Side-chain substitutions in a minibinder for a RES domain-containing protein

The target is a RES domain-containing protein from Bacteroidota.

Target sequence: MKVYRISKTEYAKDLGGTGAKLYGGRWNHIDTPCIYTSESRALAVLEYSVNINIEYIPKDLSLCVFEIDDKYLHEITPNEIPTNWNATPSPYSTKTMGTELFKNNIGIIKAPSIVIPEEYNFILNPSLIEKAFQLIEIKNFNYDLRIKNF

Starting binder sequence: MKPSEMKAKALDVIANSSKLSAKELQDAAIEALRVLYDEAEKNPKMDKAYMKASGLVEKVGMMHGASEDKLKKAWVKVLKKEAEYLEEAEKLQ

Co-folded model of the target and the binder:
Amino acid sequence: MKVYRISKTEYAKDLGGTGAKLYGGRWNHIDTPCIYTSESRALAVLEYSVNINIEYIPKDLSLCVFEIDDKYLHEITPNEIPTNWNATPSPYSTKTMGTELFKNNIGIIKAPSIVIPEEYNFILNPSLIEKAFQLIEIKNFNYDLRIKNF
Amino acid sequence: MKPSEMKAKALDVIANSSKLSAKELQDAAIEALRVLYDEAEKNPKMDKAYMKASGLVEKVGMMHGASEDKLKKAWVKVLKKEAEYLEEAEKLQ
Repeated sequence: MKVYRISKTEYAKDLGGTGAKLYGGRWNHIDTPCIYTSESRALAVLEYSVNINIEYIPKDLSLCVFEIDDKYLHEITPNEIPTNWNATPSPYSTKTMGTELFKNNIGIIKAPSIVIPEEYNFILNPSLIEKAFQLIEIKNFNYDLRIKNF
Repeated sequence: MKPSEMKAKALDVIANSSKLSAKELQDAAIEALRVLYDEAEKNPKMDKAYMKASGLVEKVGMMHGASEDKLKKAWVKVLKKEAEYLEEAEKLQ
């Protein structure tokens, strides 16, 4: 199946998960590399939009398309998800859960989106690149400022 | 590194921030976050402080188009909050 990421064009080919490694994310502690993607192009745009300040929207953006293999997928189910998973800032519990999954060599985490809870993000483990997932396309992306600027 | 040692380093970096690049300030802020993460693993009372510090680092990490001066100011603000959290960790020992 295909999953999608909006990124600065400069970083579009970074398959090492460097941004998440440096800054952390909802499903990873710092120093744990991973790649955040979404189930649809629309969700990827929404996820980018809620995390970026409008003053700092880069001019050169790319839509990255990944092919993933369901064989390497771990779905975070309602029974295992931490009750505070949707907190802001991102909670220690979700960072620990995602980090432990990646340390146990899980290739892909399927997790609910905080933005659209009925939809999913797919967090990719760089250690399983070419095995669990592949970057198959990078396209220029023109960000419509009306999304962020009312 | 101990919380007291990292706090002292963070305060020194803040005091010399006019002489440092945004990248050097970022590196210090991330180093402080690593110490706070280690403390949170040892003591659940530090979970909230680490969560707040991590959130601040994530926010500044998303300032892709900001000027050098704006980035430096943002990282100094992060370092100041982290110094407070490192003091909190120090008191729990």

All structures and changes in binding described here are computer predictions, not laboratory measurements.

Problem: The starting design is the first incumbent, the design to beat. What happens on changing its Met51 to Leu, in helix 3?

Solution: Predicted binding is weaker, so Met51 stays. Methionine lies against target Pro89, Ser90 and Pro91, whereas leucine meets Pro91, Tyr92 and Lys95. Binder Tyr37 and Ala40 lose target Tyr92, and binder Met62 loses target Ile52, so the cost may come from disturbing other contacts.

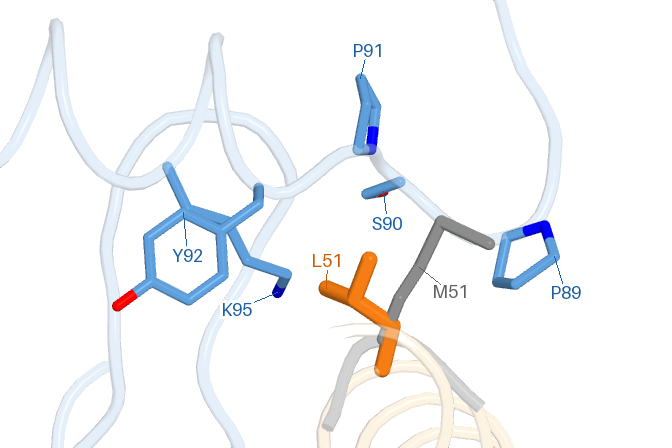
Met51 to Leu, with the old side chain in gray, the new one in orange, and target Pro89, Ser90, Pro91, Tyr92 and Lys95 in blue. Here and below, any dashes link polar atoms that lie close in one sampled model; the discussion ignores those that don't recur across predictions.

Problem: How does a variant with Gly61 to Trp and Met62 to Ile, both in helix 3, compare?

Solution: It underperforms badly in silico and is dropped. Glycine only grazes target Tyr23, while tryptophan presses against Gly19 and Tyr23. Isoleucine keeps methionine's partners, target Asn51 and Ile52. A bulky ring may crowd a spot that suits glycine, but the two substitutions cannot be judged separately.

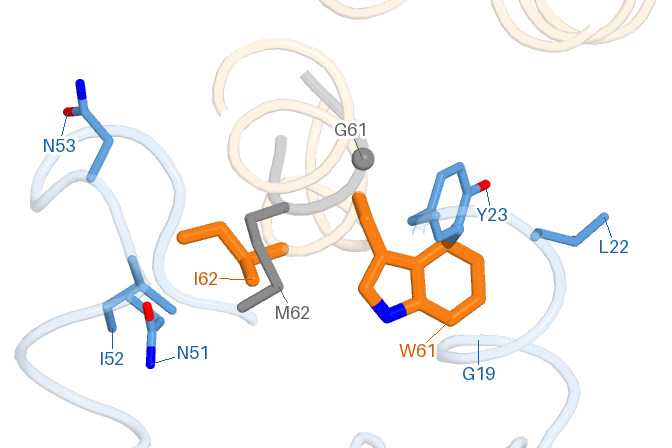
Gly61 to Trp and Met62 to Ile, with target Gly19, Tyr23, Asn51 and Ile52.

Problem: What is the effect of Leu33 to Trp, in helix 2?

Solution: It is predicted to impair binding severely, and Leu33 is retained. Leucine rests against target Ile30. The tryptophan variant cannot be placed reliably, so its contacts offer no explanation, though the ring may simply be too large.

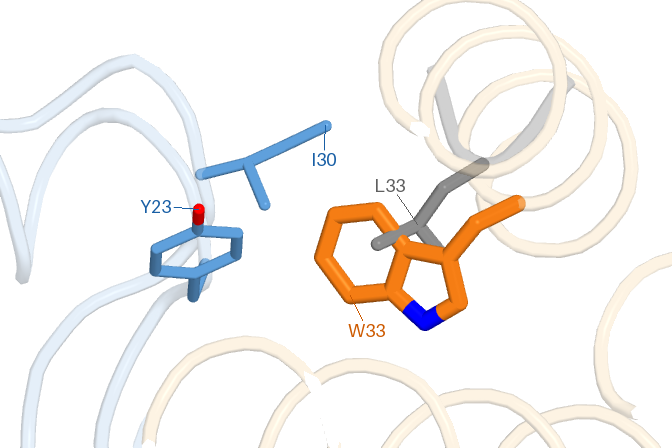
Leu33 to Trp, with target Tyr23 and Ile30.

Problem: What follows from pairing Met62 to Thr with Lys70 to Phe, in helix 4?

Solution: Predicted binding is about the same, and the incumbent stands. The shorter threonine gives up methionine's packing with target Asn51 and Ile52, and binder position 70 trades target Tyr56 for Asn53. In the binder's loop, Met63 and Ala66 also leave Tyr56, but Met63 reaches target Asn53, and His64 gains target Tyr48 and a backbone hydrogen bond with Asn51. Gains and losses appear to cancel.

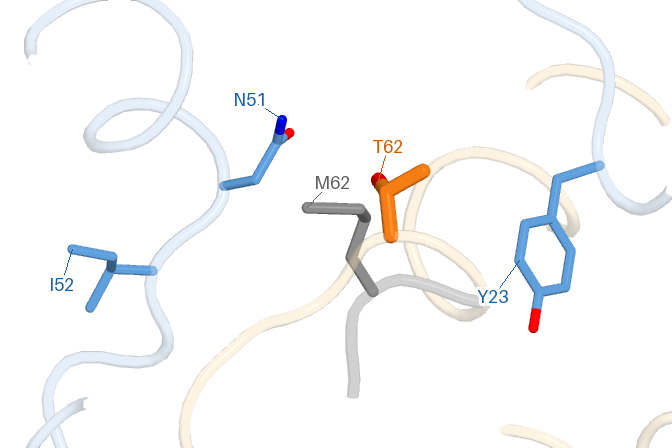
Met62 to Thr, with target Tyr23, Asn51 and Ile52.

Problem: How does the binder respond to Met51 to Asp?

Solution: Predicted binding is much stronger, and this variant becomes the incumbent. Aspartate lets go of target Pro89 and Ser90, keeps Pro91, and forms a hydrogen bond to the backbone of target Tyr92. A carboxylate is a good acceptor for a backbone NH, a role that methionine fills poorly and leucine cannot fill. That bond probably outweighs the one lost between binder Ser54 and target Lys95.

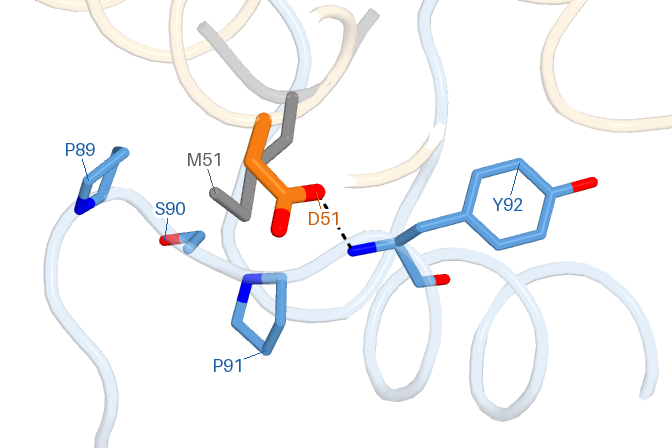
Met51 to Asp, with target Pro89, Ser90, Pro91 and Tyr92.

Problem: With Asp51 in place, what do Tyr50 to Gln and Met62 to Thr do in helix 3?

Solution: Together they are predicted to be harmful, and neither is kept. Tyrosine touches target His29 and Tyr92 and hydrogen-bonds to His29; glutamine touches and bonds to Tyr92 alone. Threonine only brushes target Asn51. The binder shifts, and although its Tyr37 takes over the bond to His29, its Ala40 and Asp47 lose Tyr92. Removing a ring that spans two target residues may unsettle the fit, though threonine could share the blame.

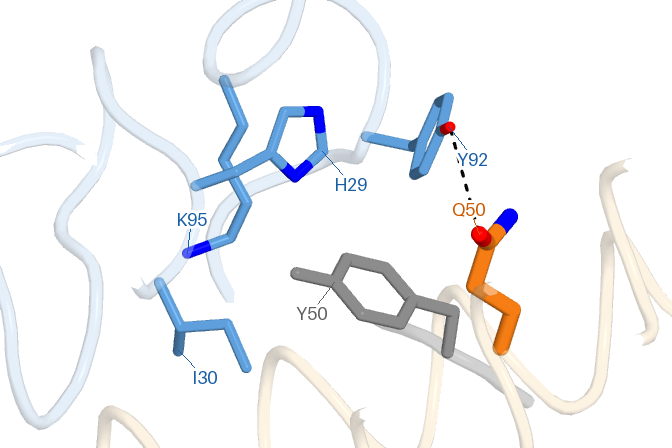
Tyr50 to Gln, with target His29, Ile30, Tyr92 and Lys95.

Problem: What does Met62 to Leu do on its own?

Solution: The variant underperforms in silico, leaving Met62 in place. Methionine reaches both target Asn51 and Ile52, but leucine reaches only Asn51. Both side chains are hydrophobic, so methionine's length and flexibility probably make the difference.

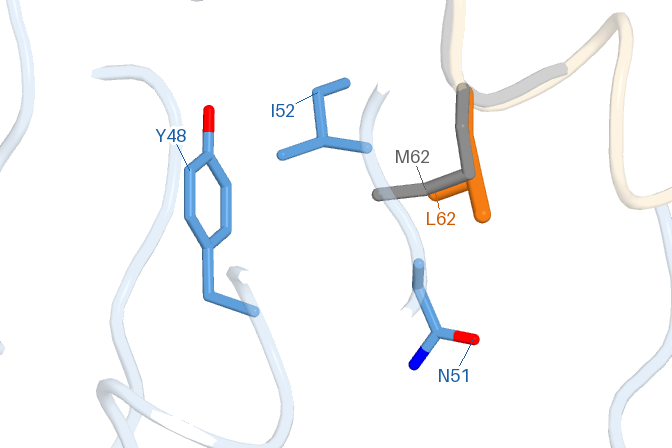
Met62 to Leu, with target Tyr48, Asn51 and Ile52.

Problem: How does Asp47 to Leu, in helix 3, fare alongside His64 to Asp, in the following loop?

Solution: The pair is predicted to improve binding, and both enter the incumbent. Leucine contacts target Tyr92 as aspartate does, but a nonpolar side chain may suit that ring better. Histidine's packing with target Pro58 gives way to glancing contacts with Lys8, Tyr11, Tyr56 and Pro58, where the positive lysine may attract the new aspartate. Either substitution could supply the gain, which comes despite binder Arg34 losing target Ile30 and binder Ala40 losing Tyr92.

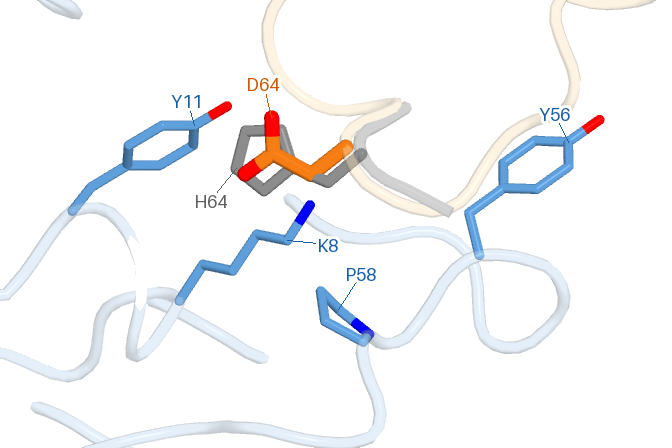
His64 to Asp, with target Lys8, Tyr11, Tyr56 and Pro58.

Problem: What comes of Tyr37 to Asp, in helix 2, together with Asp64 to Leu?

Solution: The combination is predicted to be harmless but no better, and is not adopted. At position 37, a hydrogen bond to target Tyr92 replaces ring packing with His29 and Tyr92, while the new leucine settles against target Tyr11. Binder Ala40 regains Tyr92, and binder Ile30 loses target Leu22. Both positions may be tolerant, or their effects may offset each other.

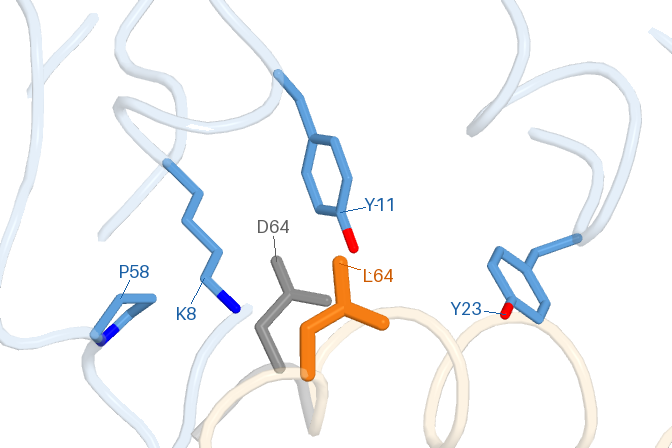
Asp64 to Leu, with target Lys8, Tyr11, Tyr23 and Pro58.

Problem: How does a variant carrying Tyr37 to Trp and, in the loop, Ala66 to Leu perform?

Solution: It roughly ties in silico, so the incumbent remains. Tryptophan keeps target His29 but exchanges Tyr92 for target Ile30, and leucine meets target Tyr56 just as alanine does. Binder Glu41 picks up Tyr92 and binder Asp64 forms a salt bridge with target Lys8, while binder Met62 and Lys70 lose target Asn51 and Tyr56, respectively. The added bulk seems merely to redistribute contacts.

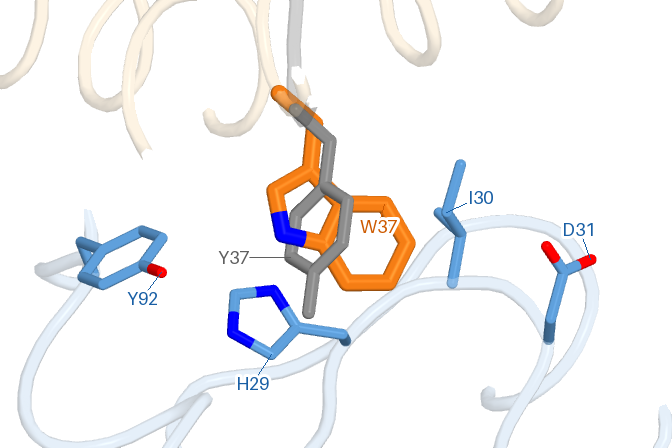
Tyr37 to Trp, with target His29, Ile30, Asp31 and Tyr92.

Problem: What is the result of Lys70 to Val?

Solution: Predicted binding hardly moves, and Lys70 stays. Either side chain lies against target Tyr56, suggesting that this contact needs neither lysine's charge nor its length. A new backbone hydrogen bond between binder Asp64 and target Lys8 brings no evident advantage.

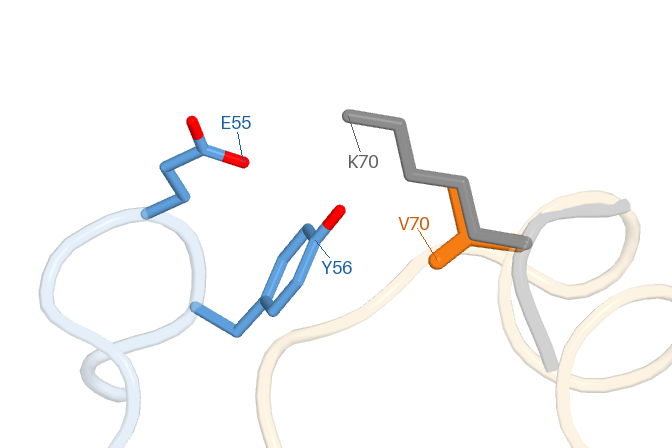
Lys70 to Val, with target Glu55 and Tyr56.

Problem: How does Tyr50 to Pro affect the design?

Solution: This substitution is predicted to impair binding and is rejected. Proline makes no lasting target contact, forfeiting the hydrogen bond to His29 and the packing with His29 and Tyr92. Farther away, binder Gln26 and Ile30 lose target Tyr23 and Leu22, respectively. Proline lacks a backbone NH and may distort helix 3, adding to the cost of the missing ring.

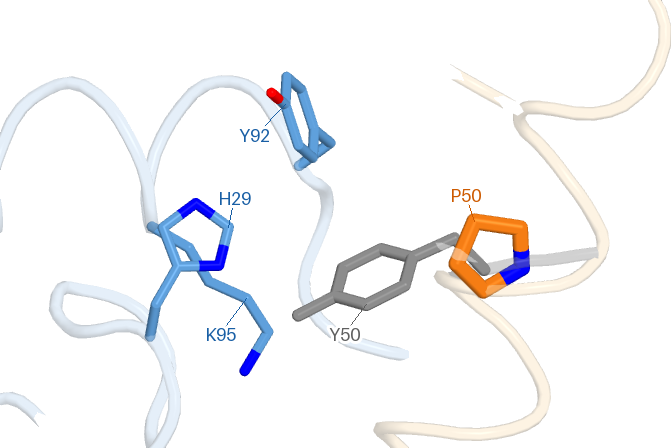
Tyr50 to Pro, with target His29, Tyr92 and Lys95.

Problem: What happens with Arg34 to Ile, in helix 2, plus Glu58 to Lys, in helix 3?

Solution: Predicted binding is far weaker, and the incumbent holds. Arginine's salt bridge to target Asp31 disappears, as does glutamate's to target Lys95. Isoleucine contacts target Ile30 instead, and position 58 moves from target Gly24 and Gly25 to Tyr23. The lost charge pairs are the likely cause, perhaps with repulsion between the new lysine and Lys95, but each substitution's share is unknown.

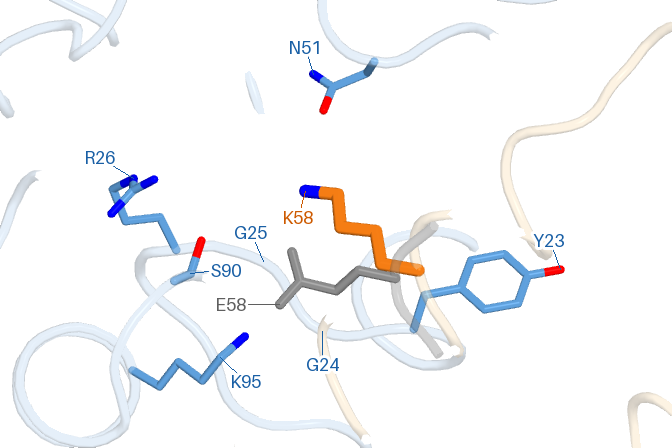
Glu58 to Lys, with target Tyr23, Gly24, Gly25 and Lys95.

Problem: What do Asp51 to Trp and Glu58 to Phe do together?

Solution: They are predicted to be very harmful and are discarded. Tryptophan touches target Pro89 and bonds to its backbone, abandoning aspartate's hold on Pro91 and the Tyr92 backbone. Phenylalanine meets target Asn51 in place of Gly24, Gly25 and the Lys95 salt bridge. Aromatic bulk apparently cannot replace the polar interactions of these two acids.

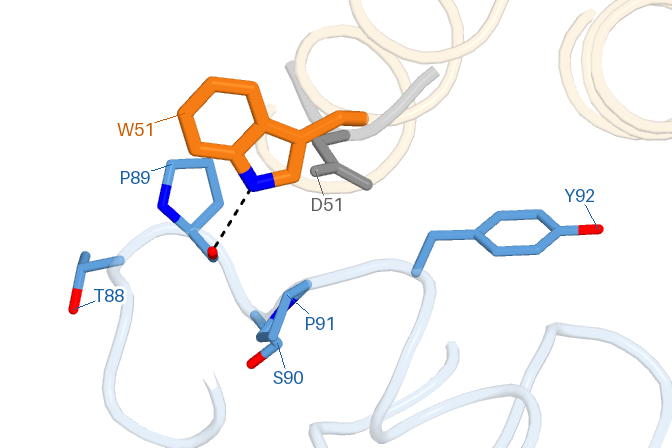
Asp51 to Trp, with target Pro89, Ser90, Pro91 and Tyr92.

Problem: How does a variant with Tyr37 to Leu and Leu47 to Ile compare?

Solution: It outperforms the incumbent in silico and replaces it. The target partners are unchanged: His29 and Tyr92 for position 37, and Tyr92 for position 47. However, binder Ala40 and Glu41 now also reach Tyr92, and binder Arg34 regains target Ile30. The new side chains may let helix 2 sit more snugly, although neither can be credited alone.

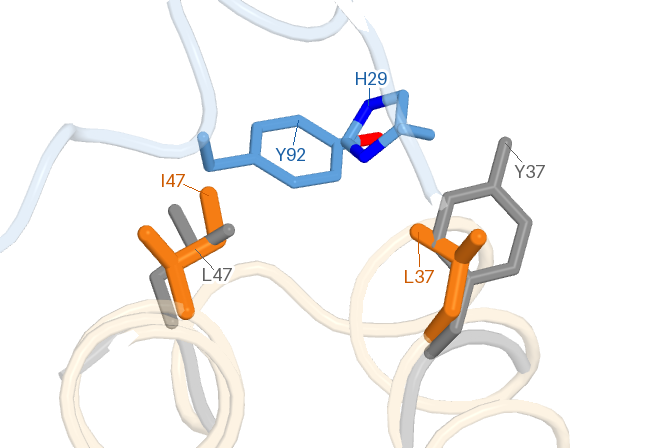
Tyr37 to Leu and Leu47 to Ile, with target His29 and Tyr92.

Problem: What does Ala40 to Ser, in helix 2, do to this incumbent?

Solution: It is predicted to be harmless, with no gain, so Ala40 remains. Serine keeps alanine's contact with target Tyr92, while binder Glu41 loses its own. The added hydroxyl finds no hydrogen bond to the target, which may be why it adds nothing.

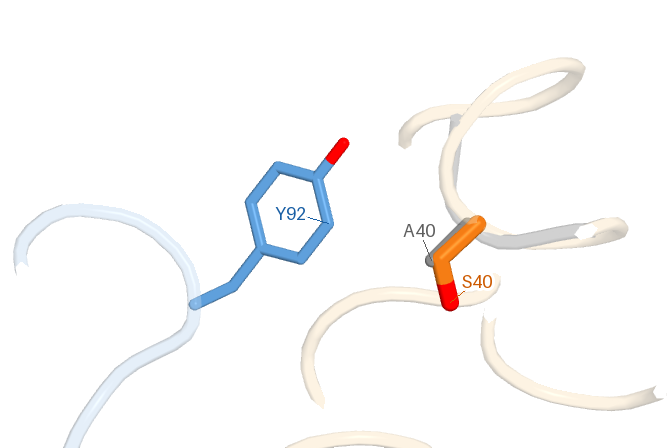
Ala40 to Ser, with target Tyr92.

Problem: What is the effect of Leu37 to Phe combined with Glu58 to Asp?

Solution: Predicted binding weakens, and neither is carried forward. Phenylalanine preserves the contacts with target His29 and Tyr92, and binder Glu41 gains a hydrogen bond to Tyr92. Aspartate keeps glutamate's charge but only skims target Tyr23 and Gly24, losing Gly25 and the salt bridge to Lys95. Being one carbon shorter plausibly explains the result, though the return of a ring at position 37 may also contribute.

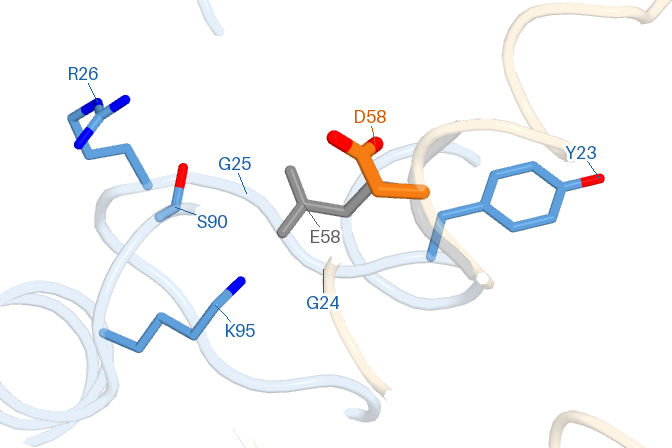
Glu58 to Asp, with target Tyr23, Gly24, Gly25 and Lys95.

Problem: How do Gln26 to Ser and Ala40 to Ser, both in helix 2, fare?

Solution: Predicted binding is essentially unchanged, and the incumbent is kept. Binder Ser26 loses glutamine's hydrogen bond and packing with target Tyr23, while binder Ser40 still touches target Tyr92. Binder Ile30 now contacts Tyr23, so either it compensates or the glutamine contributes little.

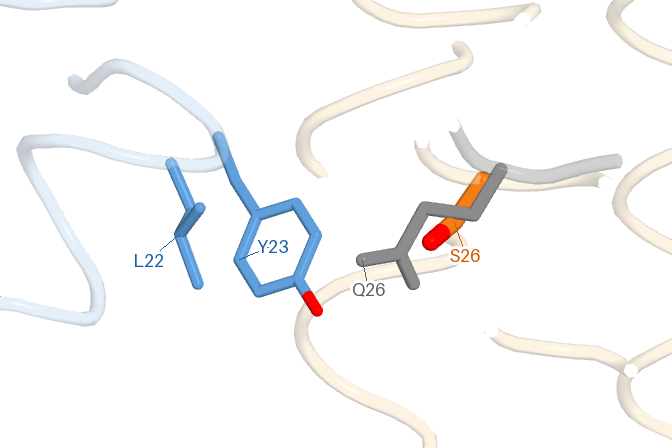
Gln26 to Ser, with target Leu22 and Tyr23.

The best design overall is this incumbent, which differs from the start by Tyr37 to Leu, Asp47 to Ile, Met51 to Asp and His64 to Asp. Its predicted binding is much stronger than the starting design's, and its interface is modelled with confidence.

Final binder sequence: MKPSEMKAKALDVIANSSKLSAKELQDAAIEALRVLLDEAEKNPKMIKAYDKASGLVEKVGMMDGASEDKLKKAWVKVLKKEAEYLEEAEKLQ

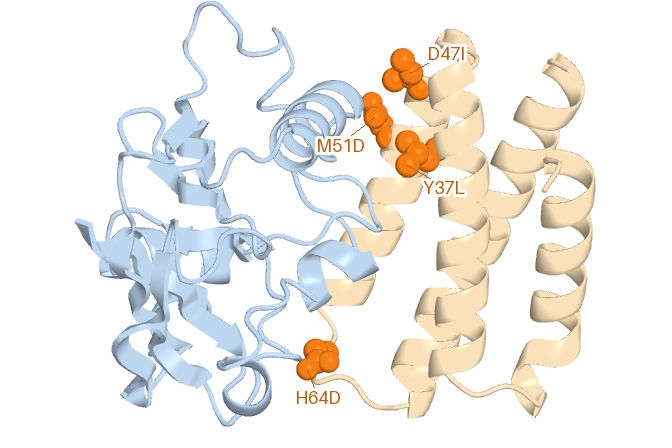
The whole final complex, with the target in pale blue, the binder in pale orange and the side chains that differ from the start as orange spheres.

The predictions favor a binder that engages both the backbone and the ring of target Tyr92. The clearest preference is for aspartate at binder position 51, where it hydrogen-bonds to that backbone. Around the ring, they favor aliphatic Leu37 and Ile47 as a pair, accept alanine or serine at position 40, and prefer Tyr50, which also bonds to target His29.

Elsewhere, they favor a long, flexible Met62 against target Asn51 and Ile52. They also favor complementary charges, with binder Glu58 reaching target Lys95, binder Arg34 facing target Asp31 and, less certainly, binder Asp64 near target Lys8, although this evidence comes from paired substitutions. Binder positions 26, 66 and 70 look more forgiving.

The substitutions to avoid, on these predictions, are tryptophan at binder position 33, proline at 50, and leucine at 51 or 62. Paired variants also caution against tryptophan at 51 or 61, and against shortening Glu58 or removing or reversing its charge.